# A nanobody against the lipoprotein-releasing system ATP-binding protein LolD

The target, LolD: MNNENIIEIHKLKKSYDKGKIKALNGIDLEIKKGEFVSIIGPSGSGKSTLLNMLGALDTADEGTINVAGVDLTKSRDLSQFRSKEIGFVFQLHNLIPNLTVLENVQIPMLETHLSSEKREERAMELLKSVQLEDKVNQRPTKLSGGQRQRVAIARALVNHPSIVLADEPTGSLDSKTGDIILDLLKDLHKKENVTLVMVTHEPYVANLAERSITVKDGKIIEEKINT

The starting nanobody, numbered sequentially along its chain: QVQLQESGGGLVQPGGSLRLSCAASGRLSSNAITSWFRQAPGKEREFVAVAFANGLITFYADSVQGRFTVSRDDAKNTVYLQMNSLKPEDTAVYYCAITEPLGGGDYLEYWGQGTQVTVSS

Here is the predicted structure of the unmutated complex.
Amino acid sequence: MNNENIIEIHKLKKSYDKGKIKALNGIDLEIKKGEFVSIIGPSGSGKSTLLNMLGALDTADEGTINVAGVDLTKSRDLSQFRSKEIGFVFQLHNLIPNLTVLENVQIPMLETHLSSEKREERAMELLKSVQLEDKVNQRPTKLSGGQRQRVAIARALVNHPSIVLADEPTGSLDSKTGDIILDLLKDLHKKENVTLVMVTHEPYVANLAERSITVKDGKIIEEKINT
Amino acid sequence: QVQLQESGGGLVQPGGSLRLSCAASGRLSSNAITSWFRQAPGKEREFVAVAFANGLITFYADSVQGRFTVSRDDAKNTVYLQMNSLKPEDTAVYYCAITEPLGGGDYLEYWGQGTQVTVSS
């Protein structure tokens, strides 16, 4: 793997329905450590399938995919890879309603060897950075959608991941709240020096990244440097 | 309007295994968060396990790590908790909970009635 690249994909293919749906049809992509990259395309373009491949949430049919020094095509224990290297931000936040904010942020650390005290300390640090330290004992039902997404972002960063994968992180938010969340993601990407890969269908959102990759019909059709 | 029915509890010796089932009355979306909690007599309800991303991302409480496994069968609309190497400390009423996220940050939360697990020598 190139020392500058954290993601290297070569001729990646993925099909469903016995080959009738070619979700990815020969993707070649390199992403450098610390980049902020957006993947944009219409519904059905393959952009979410590509993100799932990067997060080891699905397996490729052909090609190679190397993420954070791990060859994902050699599927041994991808659960440890996900917990250690990947922070996920989902469109629908996926908070556990019966757990407090503080407990939700700690969930990814349950697979670590950290003491409960150190897990809590780290989670508090992240909640302070997303300005929710005054809500730590509340349950998600007491939070706005934007506040829930701030908790989800804190959870994504809690294990010091190499890469944050964000799947339509503002897709369920109004435009004003969404802009605040996008600014937060951008700020934390810089502060934590993580690679951020964000999937969106909105050109405005995609243009916030340093580089945009347009996917259509399972192929990369355009690559644009923003700013 | 989703109703959850747990089953599979019972009496088992230490070191034994049980598989709890949580049957849903309606189809579960791929975005559903599935979780298990338990409550021993005189104690607060505690987290046991959770699954996200159509069951691919799972986490477990310290006390059950390596012994319990969650799974789901979408064809049967059923969530499972496989409990191995059971200890007397695992004695509790076990509850399944399913959260269906809605757009706009809202969600629906469903709980089962609970099923008793008793581990005794």

The structures and effects described here come from a structural model, so they are plausible predictions that no experiment has verified.

## 1. Threonine 99 to leucine

Mutating threonine 99 to leucine in CDR3 had a large negative predicted effect. Both side chains rested against Pro97 in a target loop, and the variant even added contacts, from the nanobody's Gln65 to target Glu111 and from its Gly105 backbone to target His93. The contacts therefore did not explain the loss, though the longer leucine may have fitted poorly at the base of CDR3.

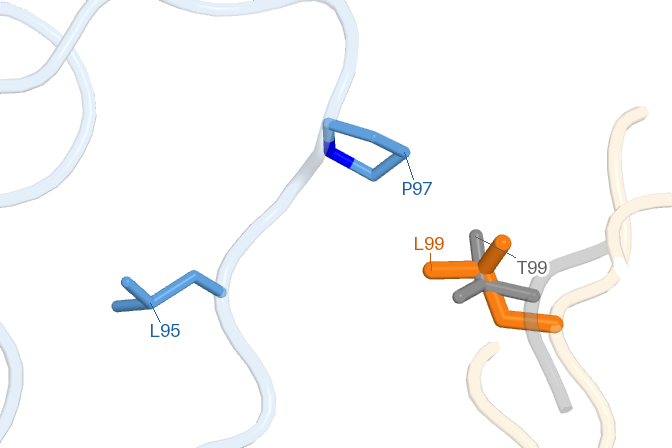
Threonine 99 to leucine near target Leu95 and Pro97, with the old side chain in gray, the new one in orange and target residues in blue. Dashes in these pictures mark polar contacts in a single prediction; the text follows the consensus of the predictions, so the two can differ.

## 2. Phenylalanine 59 to tryptophan

Changing phenylalanine 59 to tryptophan in CDR2 left the score about level with the starting design. Phenylalanine lay against Ile107, Pro108 and Glu111 on the target. Tryptophan kept the first two and exchanged Glu111 for Arg155. This helical surface apparently accepted either aromatic ring, with no reward for the larger one.

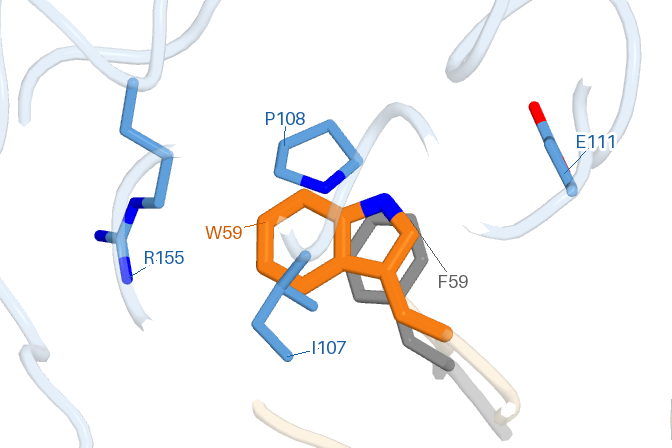
Phenylalanine 59 to tryptophan, with target Ile107, Pro108, Glu111 and Arg155.

## 3. Proline 101 to alanine and glutamate 109 to alanine

The variant combining proline 101 to alanine with glutamate 109 to alanine, both in CDR3, was inferior by the score. Ala101 still met target Leu92, as the proline had. Glu109 had only grazed target Pro97 and Asn98, and its replacement grazed Pro97 alone. Losing the proline's rigidity may have loosened the loop, but the cost could not be assigned to either mutation.

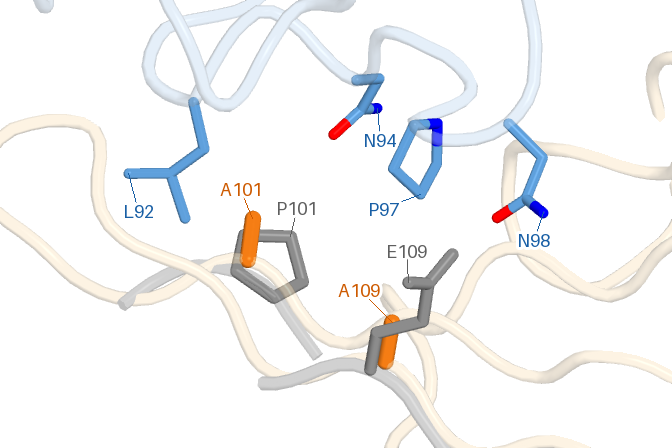
Proline 101 to alanine and glutamate 109 to alanine, with target Leu92, Asn94, Pro97 and Asn98.

## 4. Leucine 102 to methionine

With leucine 102 changed to methionine, the predicted effect was neutral. Either side chain at this CDR3 position only brushed target Leu92, so exchanging one nonpolar chain for another probably altered little buried surface.

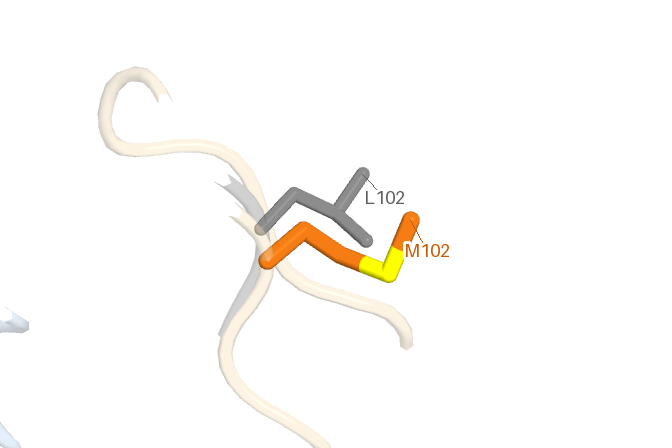
Leucine 102 to methionine, with no target residue near enough to be drawn.

## 5. Asparagine 31 to glutamine

The asparagine 31 to glutamine variant, in CDR1, was expected to bind about as well as the starting design. Asparagine sat against target Leu92, whereas the longer amide made only glancing contact with Leu92 and Asn94. That snugger contact seemed to contribute little.

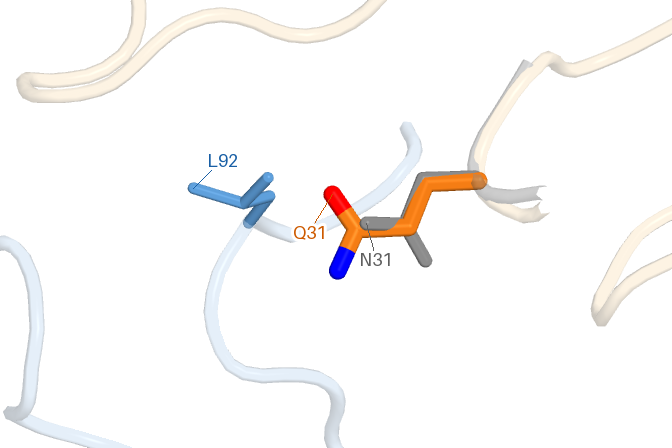
Asparagine 31 to glutamine beside target Leu92.

## 6. Phenylalanine 59 to lysine

Replacing phenylalanine 59 with lysine gave a variant that was far inferior by the score. The ring had covered target Ile107, Pro108 and Glu111, but with lysine the nanobody could not be placed reliably, leaving no new contacts to interpret. Since tryptophan had been tolerated, the likely problem was a flexible, charged chain on a largely nonpolar patch, even with a glutamate nearby.

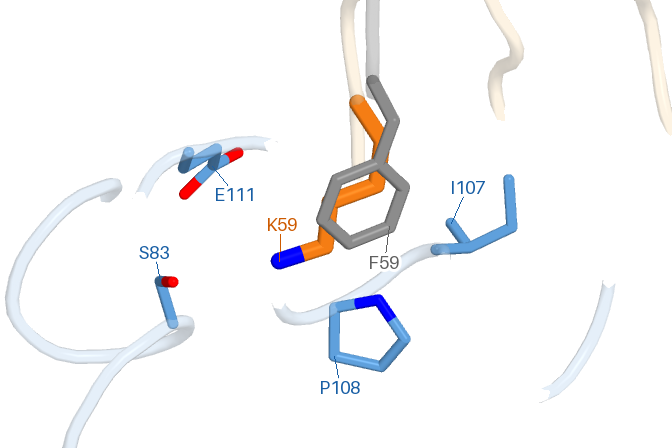
Phenylalanine 59 to lysine, with target Ser83, Ile107, Pro108 and Glu111.

## 7. Leucine 102 to tyrosine

Mutating leucine 102 to tyrosine made no appreciable difference to the score. The ring skimmed target Leu92 just as leucine had. Together with the methionine variant, this suggested a position too peripheral for side-chain shape to matter much.

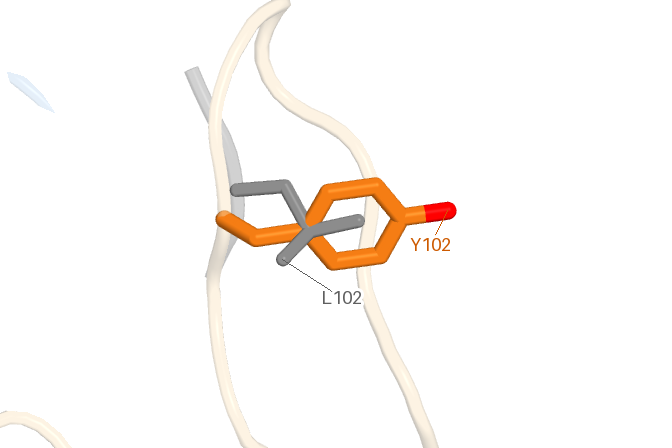
Leucine 102 to tyrosine, with no target residue within drawing range.

## 8. Isoleucine 33 to tryptophan

The isoleucine 33 to tryptophan variant, in CDR1, was expected to be a weaker binder. Isoleucine touched target Asn94, and tryptophan reached Leu95 as well. Elsewhere, the nanobody's Gly105 gained a backbone hydrogen bond to target His93, while its Phe59 lost target Glu111. The rigid indole may have been too bulky for this loop, shifting the nanobody as it made room.

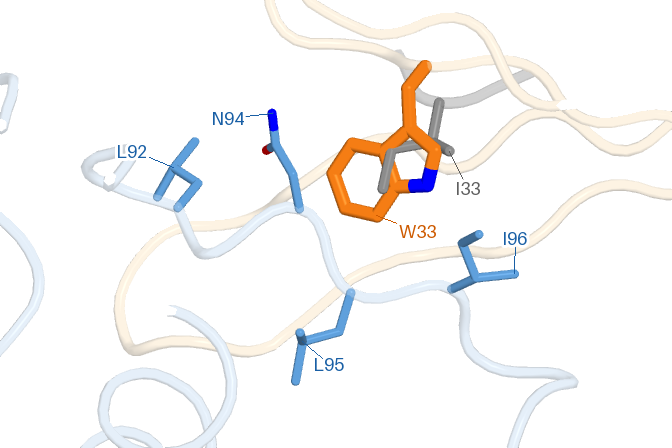
Isoleucine 33 to tryptophan, with target Leu92, Asn94, Leu95 and Ile96.

## 9. Leucine 56 to alanine

Shortening leucine 56 to alanine in CDR2 had a positive predicted effect, and this variant became the best design so far. Alanine preserved both the contact with target Leu57 and the hydrogen bond to target Arg82, which used the backbone and needed no particular side chain. The nanobody's Ala53 now also reached target Leu57, suggesting that less bulk let CDR2 settle closer.

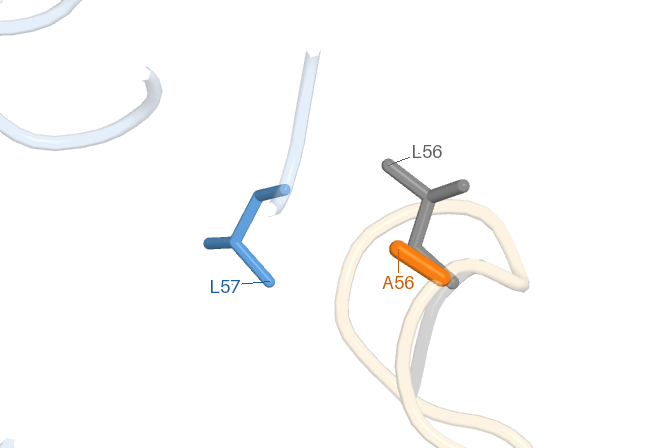
Leucine 56 to alanine beside target Leu57.

## 10. Glutamate 109 to aspartate

On the Ala56 background, changing glutamate 109 to aspartate was neutral by the score, and glutamate was retained. Here the glutamate lay against target Pro97, as did the aspartate. With charge and contact preserved, one methylene seemed unimportant.

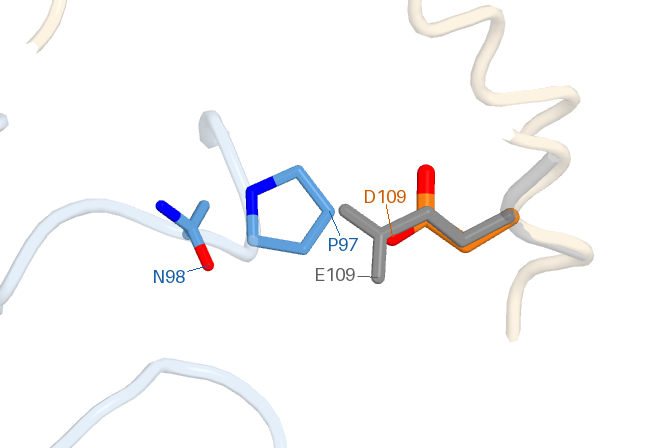
Glutamate 109 to aspartate, with target Pro97 and Asn98.

## 11. Phenylalanine 59 to methionine and tyrosine 107 to serine

Pairing phenylalanine 59 to methionine with tyrosine 107 to serine produced what was expected to be a much weaker binder than the best design so far. Methionine held on to target Ile107 and Pro108 but lost Glu111. In CDR3, the tyrosine had leaned on target Pro97, which serine scarcely reached. Aromatic rings often stack well against proline, and two such pairings disappeared together, so their separate costs remained unknown.

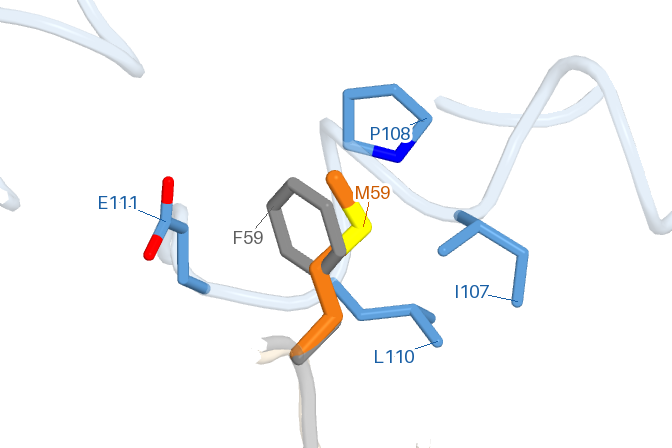
Phenylalanine 59 to methionine, with target Ile107, Pro108, Leu110 and Glu111.

## 12. Valine 50 to alanine

The predicted effect of valine 50 to alanine, in CDR2, was strongly negative. Valine fitted against target Ile96, whereas alanine hardly reached it, and the nanobody's Phe59 also lost target Glu111. Removing two methyl groups probably left a gap in the hydrophobic center of the interface.

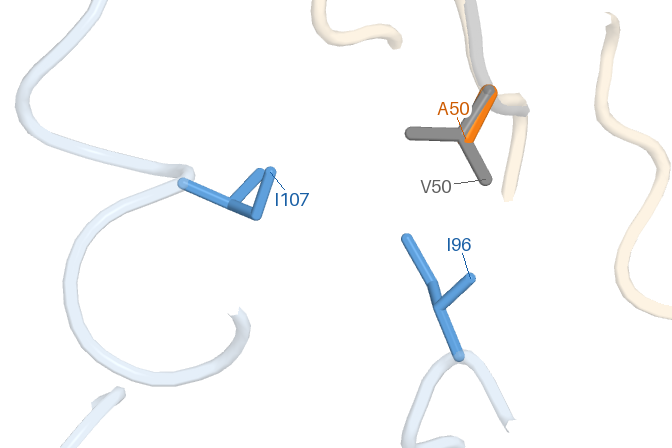
Valine 50 to alanine, with target Ile96 and Ile107.

## 13. Valine 50 to glutamine

Changing valine 50 to glutamine was far inferior by the score. Valine's contact with target Ile96 gave way to a complex too uncertain to interpret. A longer, polar amide would be costly to bury against isoleucine. Taken with alanine, this implied a site needing a nonpolar side chain of about valine's size.

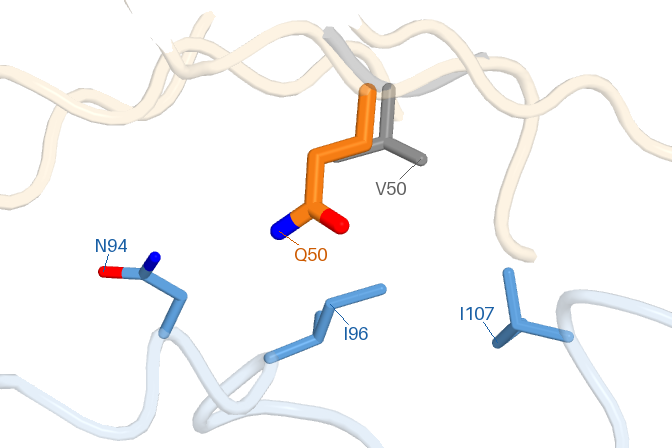
Valine 50 to glutamine, with target Asn94, Ile96 and Ile107.

## 14. Alanine 53 to glycine

Mutating alanine 53 to glycine in CDR2 was expected to yield a weaker binder. The alanine methyl had touched target Leu57, while glycine made no persistent contact, although the nanobody's Ile57 picked up target Phe90. Lost packing and a more flexible backbone could both have contributed.

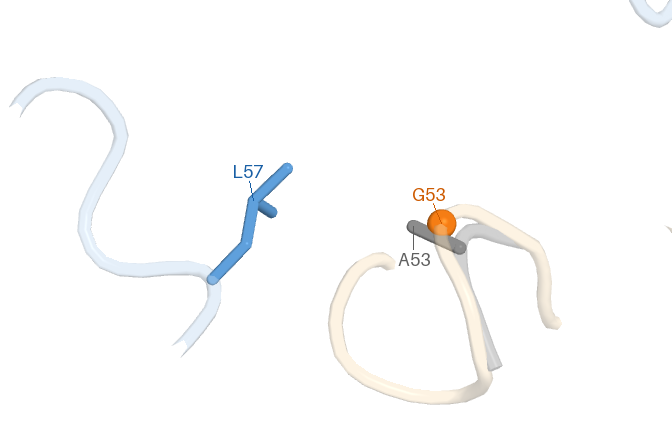
Alanine 53 to glycine beside target Leu57.

## 15. Isoleucine 33 to methionine

The isoleucine 33 to methionine variant was superior by the score and became the best design so far, with Ala56 retained. Where isoleucine met only target Asn94, methionine extended along Asn94, Leu95 and Ile96. The nanobody's Ile57 gained target Phe90 and its Gln65 gained target Glu111, while its Ala53 lost target Leu57 and its Phe59 lost Glu111. Tryptophan had also added reach here, so the advantage plausibly lay in a slender, flexible chain that could follow the target loop without crowding it.

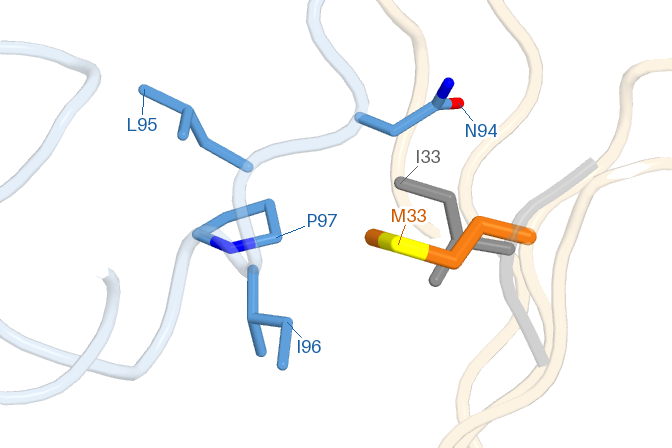
Isoleucine 33 to methionine, with target Asn94, Leu95, Ile96 and Pro97.

## 16. Phenylalanine 52 to tyrosine and tyrosine 107 to glutamate

Together, phenylalanine 52 to tyrosine and tyrosine 107 to glutamate had a positive predicted effect, and both were carried into the best design so far. In CDR2, Tyr52 kept the phenylalanine's contacts with target Phe90 and Asn94, and neighboring Ala53 gained Phe90. In CDR3, Glu107 gave up the tyrosine's packing against target Pro97 and Thr141 for light contact with His93, Pro97 and Arg148. A negative charge near that arginine might have helped, although no salt bridge was seen. Neither mutation was tested alone, so the credit belonged to the pair.

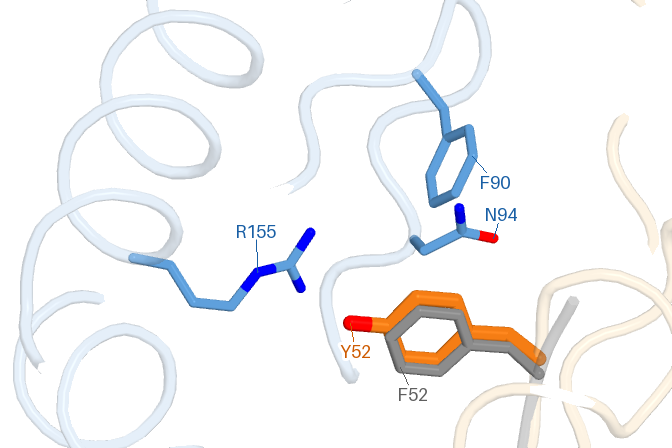
Phenylalanine 52 to tyrosine, with target Phe90, Asn94 and Arg155.

## 17. Proline 101 to leucine

Replacing proline 101 with leucine was inferior by the score, so proline stayed. Both residues contacted target Leu92, but the nanobody's framework Phe37 lost its contact with target Leu99. As in the earlier variant containing Ala101, the local contact survived, hinting that proline mattered more for shaping CDR3 than for nonpolar bulk.

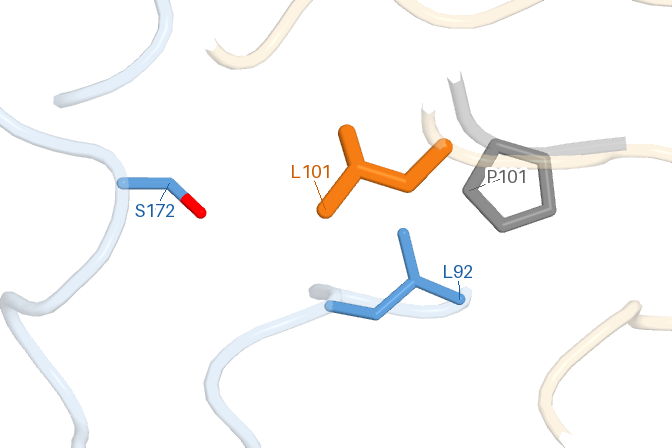
Proline 101 to leucine, with target Leu92 and Ser172.

## The final design and what LolD asks of a binder

The best design overall came from variant 16 and carried four mutations: isoleucine 33 to methionine, phenylalanine 52 to tyrosine, leucine 56 to alanine and tyrosine 107 to glutamate. It was expected to be a much stronger binder than the starting nanobody, and its interface was modelled with confidence.

Its sequence: QVQLQESGGGLVQPGGSLRLSCAASGRLSSNAMTSWFRQAPGKEREFVAVAYANGAITFYADSVQGRFTVSRDDAKNTVYLQMNSLKPEDTAVYYCAITEPLGGGDELEYWGQGTQVTVSS

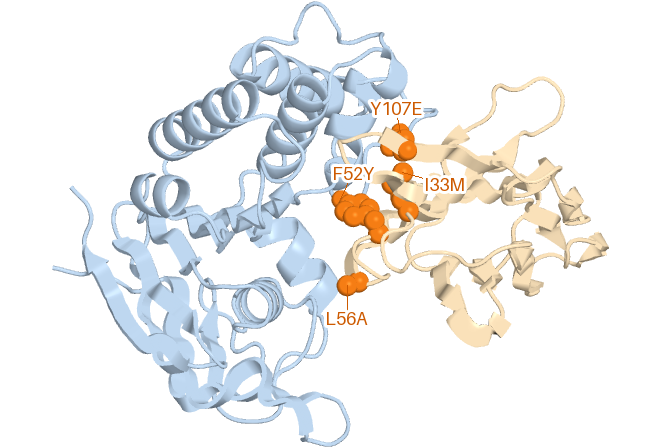
The final complex, with the target in pale blue, the nanobody in pale orange and the side chains that differ from the start as orange spheres.

The predictions favored a closely fitted, mostly nonpolar surface over the target loop from Leu92 to Leu99. Target Ile96 was central, contacted by the nanobody's Met33, Phe37, Phe47 and Val50, with framework Trp111 nearby on target Asn98. Position 50 did best with compact, hydrophobic valine, and position 33 with flexible methionine. In CDR3, the predictions preferred proline at 101 and threonine over leucine at 99.

On the target's helical Ile107 and Pro108, they favored an aromatic ring at nanobody position 59. Around target Leu57, Phe88 and Phe90, the preferred CDR2 combined Tyr52 and Ile57 with small alanines at 53 and 56. Three target arginines supplied polar anchors: Arg82 and Arg148 bonded to the backbones of nanobody Ala56 and Gly105, and Arg119 formed a salt bridge with nanobody Asp62. Nanobody positions 31, 102 and 109 tolerated the single substitutions tried, and glutamate at 107 was favored in company with Tyr52.

The predictions argued against lysine at nanobody position 59, a smaller or polar residue at 50, a bulky ring at 33 and glycine at 53. Added contacts alone were a poor guide, and the favored side chains appeared to be those that filled the available space without crowding it.